Nanobody substitutions at the surface of a cupin barrel domain

The target was a Cupin 2 conserved barrel domain-containing protein from Gammaproteobacteria, possibly a single domain of it: MTRQNRTINLCVTLLFCAPYSLAASSGQREVVLNNADVEVVRLTYPAGTESGMHTHTYDNRVVYFIKGGTLILIPEDSRKPSTKLLATDGQTLFLPATTHNVRNIGKMEVVILETELK

The starting binder was a 122-residue nanobody: QVQLVESGGGLVQPGGSLRLSCAASGFIFSNAVMGWYRQAPGKQRELVARFIFDDPSNYADSVKGRFTISGDNAKNTVYLQMNSLKPEDTAVYYCNANIVRLNGRLREEDYWGQGTQVTVSS

This is the structural model for those sequences.
């Protein structure tokens, strides 16, 4: 019987929840709270991984670094400079909407709690 | 007091080589994203190369395999080695430093050098 595997799309167990982000170069994104006012996600970036180009469409978000590190923020417009962010554990940032790719260029895992303000 | 001073531009024949230098001061060099940009007459300034990590995506497609960015942290200097130069590479070349300040927000600051002219013609 080969037809498994719908267990992959259930996300009933959060511990192994790596739904569609299986590439070794990709970080992980887990929605931990979503209501009318906020969307809170946990972002996990092992060393050398990236988010992929994506858009933050809400005007503002708060980012809290559970585990800090060195990130490069790569804008969608290749004519604009990239930005190096050296974040420490416990650091909190208030960030506006943007479209970018985020890459972990450090040697340690970076873990972020990101709250989108609807 | 951020200063970026480019040098090494000039006139060269097609197929020739030049090495640009950008001496930087007034900031912690390792905290910046350094890069080279160029602007030809009547065109928008475009990325040439970023000095962050070794990846082809840090080069413009038009210069991949011909140009190499490198740096010397002890001298606070980035370099652009330009090989196999073409007339289309004719431009003013600018050094850029992108520096971040954090105070609850991400505030980026961009600094640009004065530029150095590169002319590729017979």
């Amino acid at each position: 019987m080969t037809r498994q595997n719908r267990t992959i799309n259930l996300c009933v167990t959060l511990l192994f929840c790596a739904p569609y982000s299986l590439a070794a170069s990709s970080g992980q994104r887990e929605v931990v709270l979503n209501n009318a006012d906020v969307e809170v996600v946990r972002l996990t970036y092992p060393a050398g991984t990236e988010s992929g180009m994506h858009t933050h469409t809400y005007d503002n978000r708060v980012v809290y670094f559970i585990k800090g590190g060195t990130l490069i923020l790569i804008p969608e417009d290749s004519r604009k400079p990239s930005t190096k962010l050296l974040a420490t554990d416990g650091q909190t940032l208030f960030l506006p909407a943007t479209t970018h790719n985020v890459r972990n260029i450090g040697k340690m895992e970076v873990v972020i709690l990101e709250t989108e303000l609807k | 007091q951020v200063q970026l001073v480019e040098s090494g531009g000039g006139l060269v024949q097609p197929g020739g080589s030049l090495r640009l230098s950008c001496a930087a001061s007034g900031f912690i060099f390792s905290n910046a994203v350094m890069g080279w940009y160029r602007q030809a007459p009547g065109k928008q300034r475009e990325l040439v190369a970023r000095f962050i990590f070794d990846d082809p995506s840090n080069y413009a497609d038009s210069v991949k395999g011909r140009f190499t960015i490198s740096g010397d942290n002890a001298k606070n200097t980035v370099y652009l080695q330009m090989n196999s130069l073409k007339p289309e590479d004719t431009a003013v070349y600018y050094c850029n430093a992108n520096i971040v300040r954090l105070n609850g927000r991400l505030r980026e600051e961009d600094y640009w050098g004065q530029g150095t002219q590169v002319t590729v013609s017979s």

The site comprised target strands bearing Ile72 to Ile74, Thr83 to Ala87, Gln91 to Leu95 and Arg103, with loop residues Ser78 to Ser82 and Ile105. The binder's CDR1 lay against Ser82 to Lys84, CDR2 reached Ile72 and Ser78, and CDR3 ran from Pro81 to Phe94. Numbering is sequential along each chain and follows no antibody scheme. Nothing was measured experimentally; all structures and binding effects were computational predictions. Each variant was compared with its parent, the best design up to that point.

Variant 1. R105Y replaced a CDR3 arginine that only grazed target Leu93 and Phe94. The binder showed no appreciable change in predicted affinity, and the parent was retained. Tyr105 settled against Phe94, and framework Gln44 gained packing on target Arg79. The added aromatic contact apparently offered little net benefit.

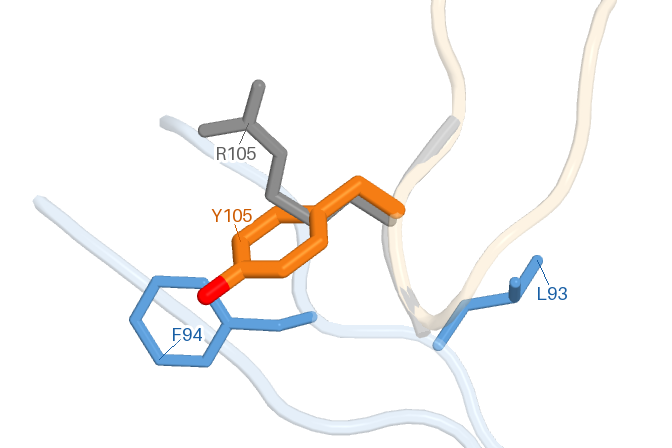
R105Y beside target Leu93 and Phe94, with the old side chain gray, the new one orange and target residues blue. The close-ups each come from a single predicted structure, whose polar contacts are dashed; the text goes by what most predictions agree on, which may be fewer bonds.

Variant 2. F53W+N98H altered CDR2 Phe53, which lay against target Ile72, Arg103 and Ile105, and CDR3 Asn98, which contacted Pro81 and hydrogen-bonded to Thr83. The modelled interaction was stronger, and this variant became the parent. His98 kept the asparagine's contacts and added packing on Thr83. Trp53 only brushed Ile105, and binder Val33, Tyr37 and Gln44 lost contacts with Ser82, Pro81 and Arg79, respectively. A ring able both to pack and to hydrogen-bond plausibly suited position 98, but the two substitutions were not separated.

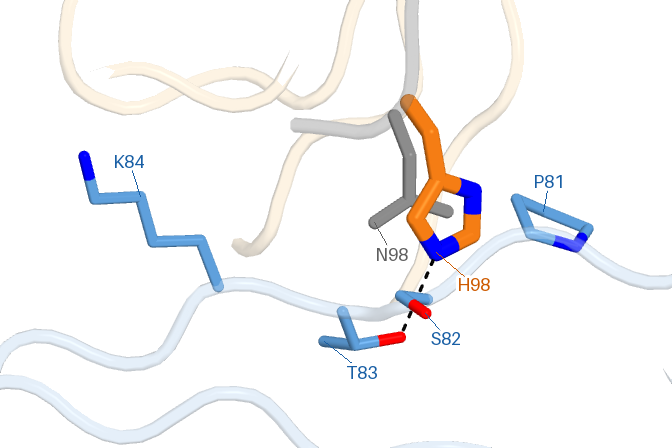
N98H with target Pro81, Ser82, Thr83 and Lys84.

Variant 3. R105F+E108S changed CDR3 residues Arg105, which in this parent rested on target Phe94, and Glu108, which packed against and hydrogen-bonded to Thr83. Predicted binding moved downward. Phe105 preserved the Phe94 contact, whereas Ser108 made no stable contact. Serine was probably too short to reach the Thr83 hydroxyl, although a cost from Phe105 could not be excluded.

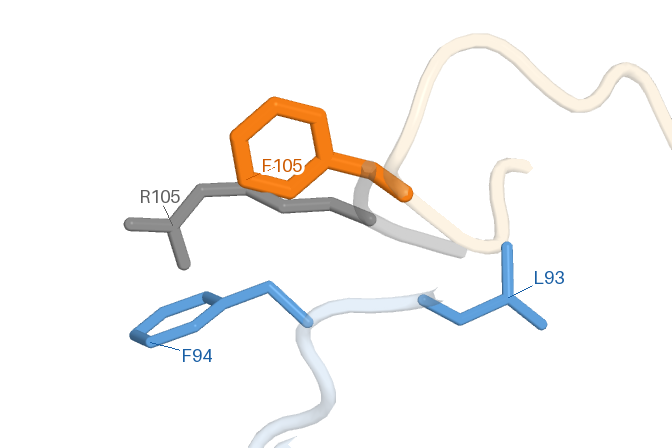
R105F with target Leu93 and Phe94.

Variant 4. V33T+D55T replaced CDR1 Val33, which lay against target Lys84, and CDR2 Asp55, which skimmed Arg103. The binder lost predicted affinity. Thr33 exchanged the Lys84 contact for a hydrogen bond to the Ser82 backbone, and Thr55 packed on Ile105. These gains may not have offset the loss of nonpolar packing and of a negative charge near Arg103.

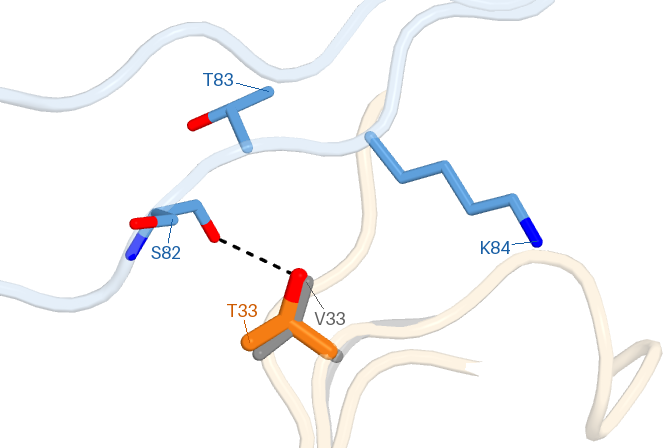
V33T with target Ser82, Thr83 and Lys84.

Variant 5. W53F+H98Q changed Trp53, in slight contact with target Ile105, and His98, which lay on Pro81 and Thr83 and hydrogen-bonded to the latter. The computed interaction was far weaker than the parent's. Gln98 kept the hydrogen bond and the Pro81 contact but no longer packed on Thr83, while Phe53 only grazed Arg103 and Ile105. A flexible amide may have been a poor replacement for the histidine ring, though its effect was not isolated.

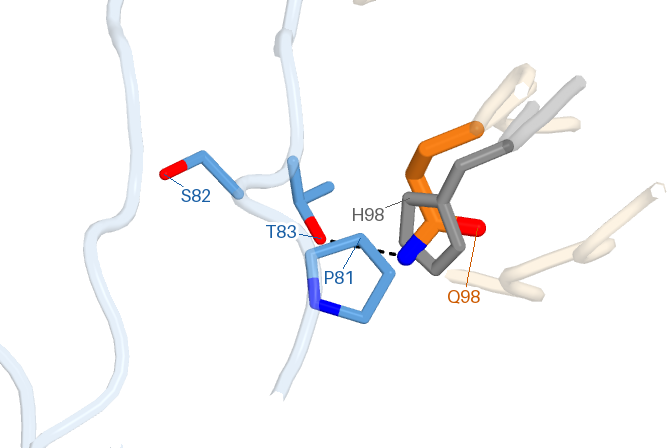
H98Q with target Pro81, Ser82 and Thr83.

Variant 6. G104D+D110V altered CDR3 residues Gly104, whose backbone hydrogen-bonded to that of target Phe94, and Asp110, which brushed Pro81. Modelled binding fell sharply. The backbone bond survived, Val110 had no stable contact, and binder Leu102 and Asn103 gained contacts with Gln91. However, His98 switched its hydrogen bond from Thr83 to the Ser82 backbone, and Glu108 stopped packing on Thr83. Either substitution could have shifted the loop, since glycine permits unusual backbone angles and valine favors extended ones.

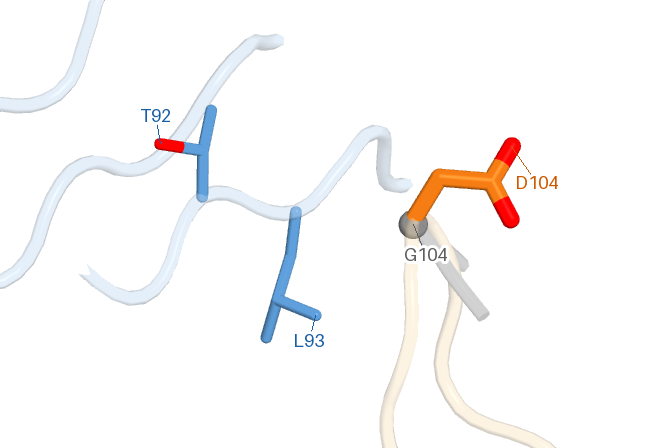
G104D with target Thr92 and Leu93.

Variant 7. V100E replaced a CDR3 valine that sat against target Thr83. The binder showed a loss of predicted affinity. Glu100 still packed on Thr83 but formed no salt bridge with nearby Lys84. The longer side chain may have crowded the strand while partly burying an uncompensated charge.

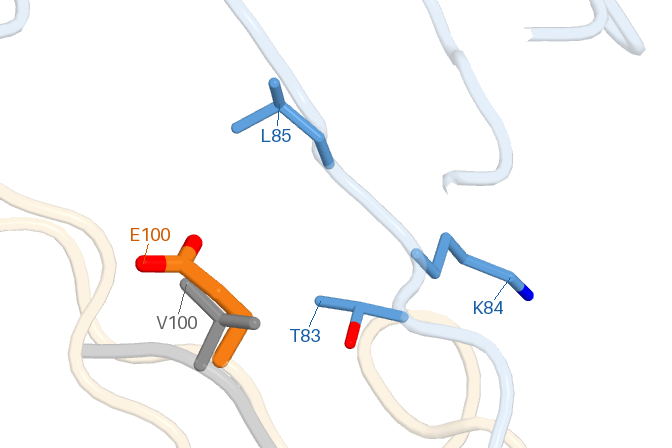
V100E with target Thr83, Lys84 and Leu85.

Variant 8. D54L+R105L changed CDR2 Asp54, which had no stable target contact, and Arg105, which rested on Phe94. The modelled interaction was weaker. Leu54 likewise remained off the target, and Leu105 kept the Phe94 contact. The added hydrophobic surface found no new partner, but the contacts did not explain the decline.

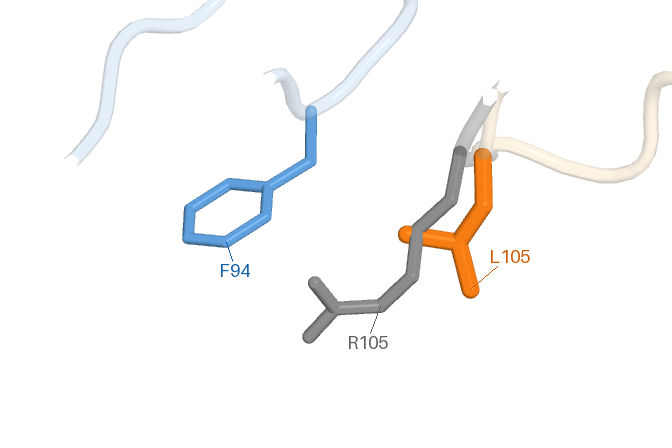
R105L with target Phe94.

Variant 9. W53P+H98Q replaced Trp53, at the edge of target Ile105, and His98, the partner of Pro81 and Thr83. Predicted binding dropped steeply. Gln98 this time reproduced the histidine's contacts, but Pro53 left the target and binder Arg50 lost its hydrogen bond to the Lys80 backbone. Proline may have distorted CDR2. The large loss shared with variant 5 also cast suspicion on Gln98, even with its contacts intact.

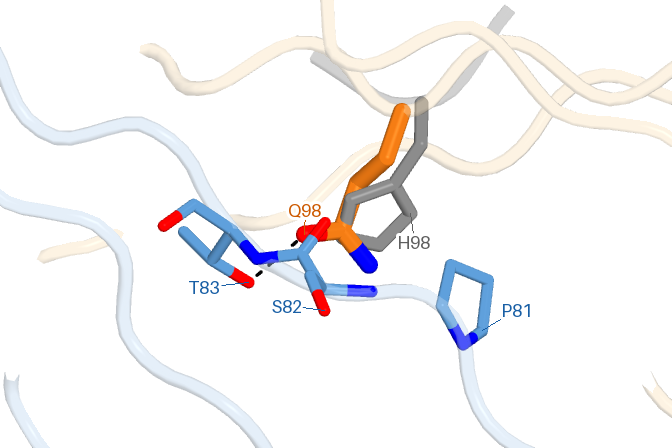
H98Q with target Pro81, Ser82 and Thr83.

Variant 10. V100Q placed a neutral amide where valine had contacted target Thr83. The binder lost predicted affinity. Gln100 maintained that contact, while binder Leu106 moved from Leu95 to Thr83. Because both glutamate and glutamine were unfavorable, length or polarity was a likelier cause than charge alone.

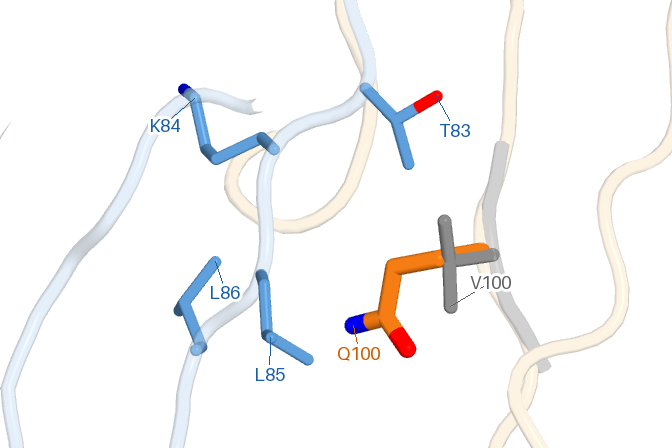
V100Q with target Thr83, Lys84, Leu85 and Leu86.

Variant 11. W53N+R105G shortened Trp53, which brushed target Ile105, and Arg105, which lay on Phe94. The computed interaction was weaker than the parent's. Asn53 remained marginal to Ile105 and Gly105 only skimmed Leu93 to Leu95, although binder Val33 regained Ser82. Reduced cover of Phe94 or a more flexible CDR3 could have contributed, as could the lost ring at position 53.

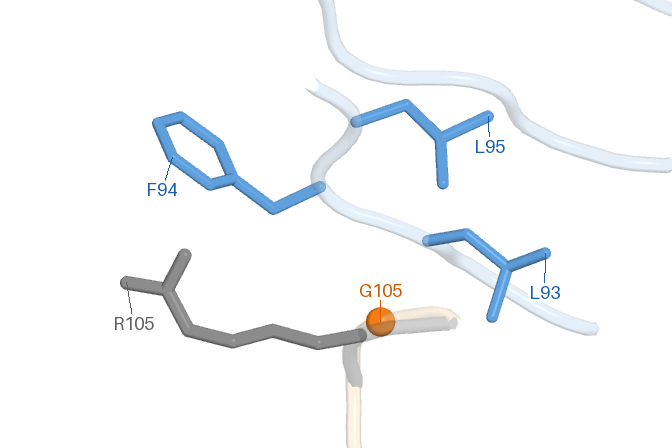
R105G with target Leu93, Phe94 and Leu95.

Variant 12. W53F+V100A changed Trp53, with its slight contact to target Ile105, and Val100, which sat against Thr83. Modelled binding moved upward, and this variant became the parent. Phe53 packed against Ile72, Ile74, Arg103 and Ile105, while Ala100 only lightly touched Thr83 and Lys84. Phe53 had not seated this way in variant 5, alongside Gln98 and Val100. The smaller alanine may have let the binder settle closer, but neither substitution could be credited alone.

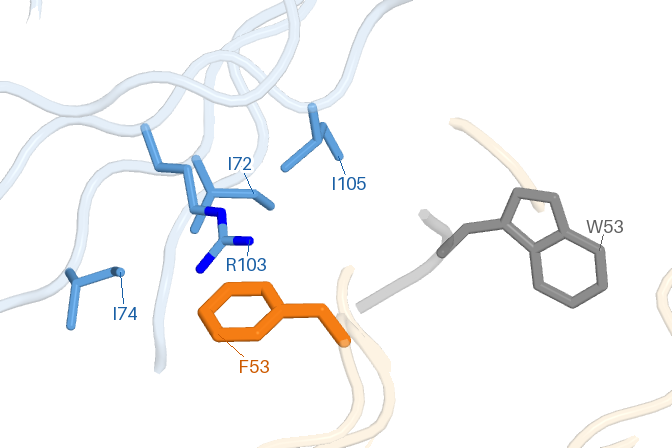
W53F with target Ile72, Ile74, Arg103 and Ile105, the old binder laid onto the new pose.

Variant 13. L106I replaced a CDR3 leucine that contacted target Leu95. The binder gained predicted affinity and became the parent. Ile106 bridged Leu85 and Leu95, and binder Leu102 added packing on Ala87 and Gln91. Because the isomers have similar hydrophobicity, the gain probably came from shape, with the beta-branched side chain fitting the leucine-rich surface better.

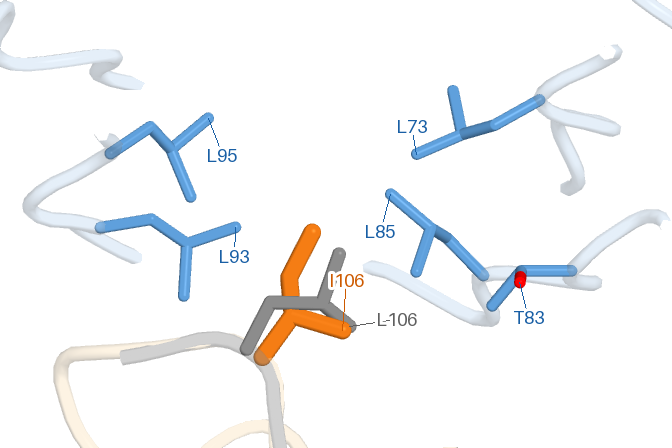
L106I with target Leu73, Thr83, Leu85, Leu93 and Leu95.

Variant 14. E109Y altered a CDR3 glutamate with no stable target contact. The modelled interaction roughly matched that of the parent, which was retained. Tyr109 also stayed clear of the target, so neither charge nor aromaticity appeared to matter much there.

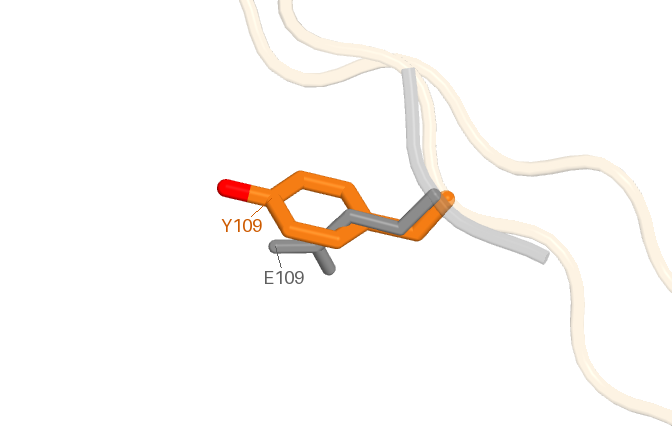
E109Y, with no target residue close enough to be drawn.

Variant 15. A100F enlarged the alanine that lay lightly against target Thr83, Lys84 and Leu85. Predicted binding fell sharply. The complex could not be modelled reliably, so no new contacts could be assigned. The ring was probably too bulky for the space over this strand, consistent with the losses from the longer glutamate and glutamine.

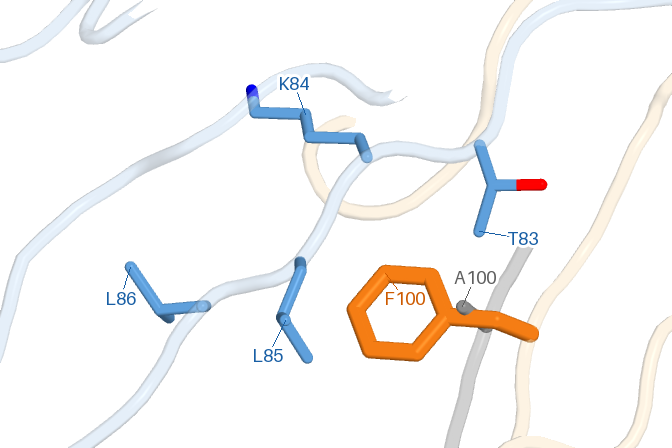
A100F with target Thr83, Lys84, Leu85 and Leu86.

Variant 16. H98T replaced the histidine that packed on target Pro81 and Thr83 and hydrogen-bonded to Thr83. The binder showed a loss of predicted affinity. Thr98 touched only Pro81, binder Ala32 lost its backbone bond to Lys84, and Phe53 left Ile74. Contacts gained by binder Val33 and Arg50 with Ser82, and by Gln44 with Arg79, did not compensate. This single substitution supported a role for histidine's reach to Thr83.

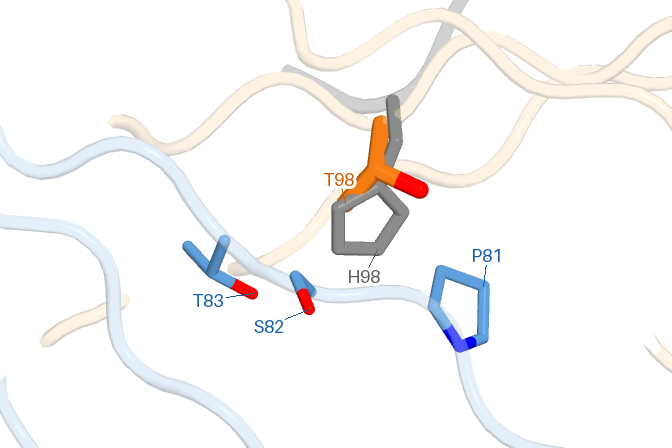
H98T with target Pro81, Ser82 and Thr83.

The best design overall was variant 13, which carried N98H+V100A+L106I, with position 53 restored to phenylalanine. Its interface was modelled with confidence, and its predicted binding was far better than that of the starting nanobody. Its sequence was: QVQLVESGGGLVQPGGSLRLSCAASGFIFSNAVMGWYRQAPGKQRELVARFIFDDPSNYADSVKGRFTISGDNAKNTVYLQMNSLKPEDTAVYYCNAHIARLNGRIREEDYWGQGTQVTVSS

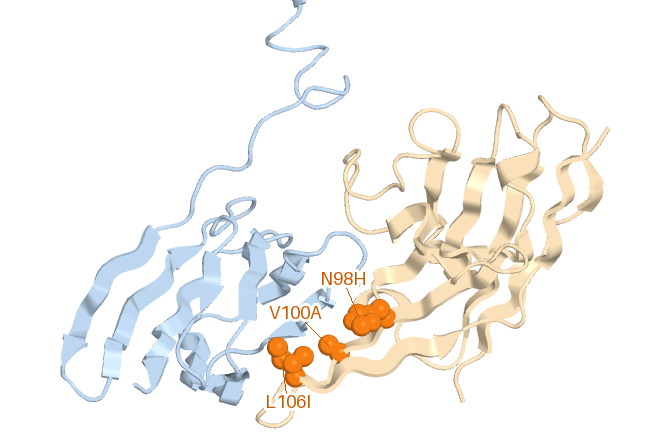
The whole final complex, with the target pale blue, the binder pale orange and side chains differing from the start as orange spheres.

The predictions favored a binder that engaged target Thr83 through His98 and the long acidic Glu108, with a small residue such as alanine at position 100. They favored hydrophobic cover on either side: Phe53 over target Ile74, Arg103 and Ile105, next to Ile52 on Ile72, and Leu102 and beta-branched Ile106 over Leu85, Leu93 and Leu95. Binder Val33 rested on Thr83 and Lys84. Hydrogen bonds held the arrangement together, from the Ser30 and Ala32 backbones to target Lys84, from Arg50 to the Ser78 and Lys80 backbones, and between the Gly104 and Phe94 backbones.

The clearest changes to avoid were long or bulky side chains at position 100 and threonine at 98. Glutamine at 98, proline or asparagine at 53, threonine at 33, aspartate at 104 and serine at 108 were also suspect, but appeared only in paired substitutions. Tyrosine at 105 or 109 brought no predicted benefit.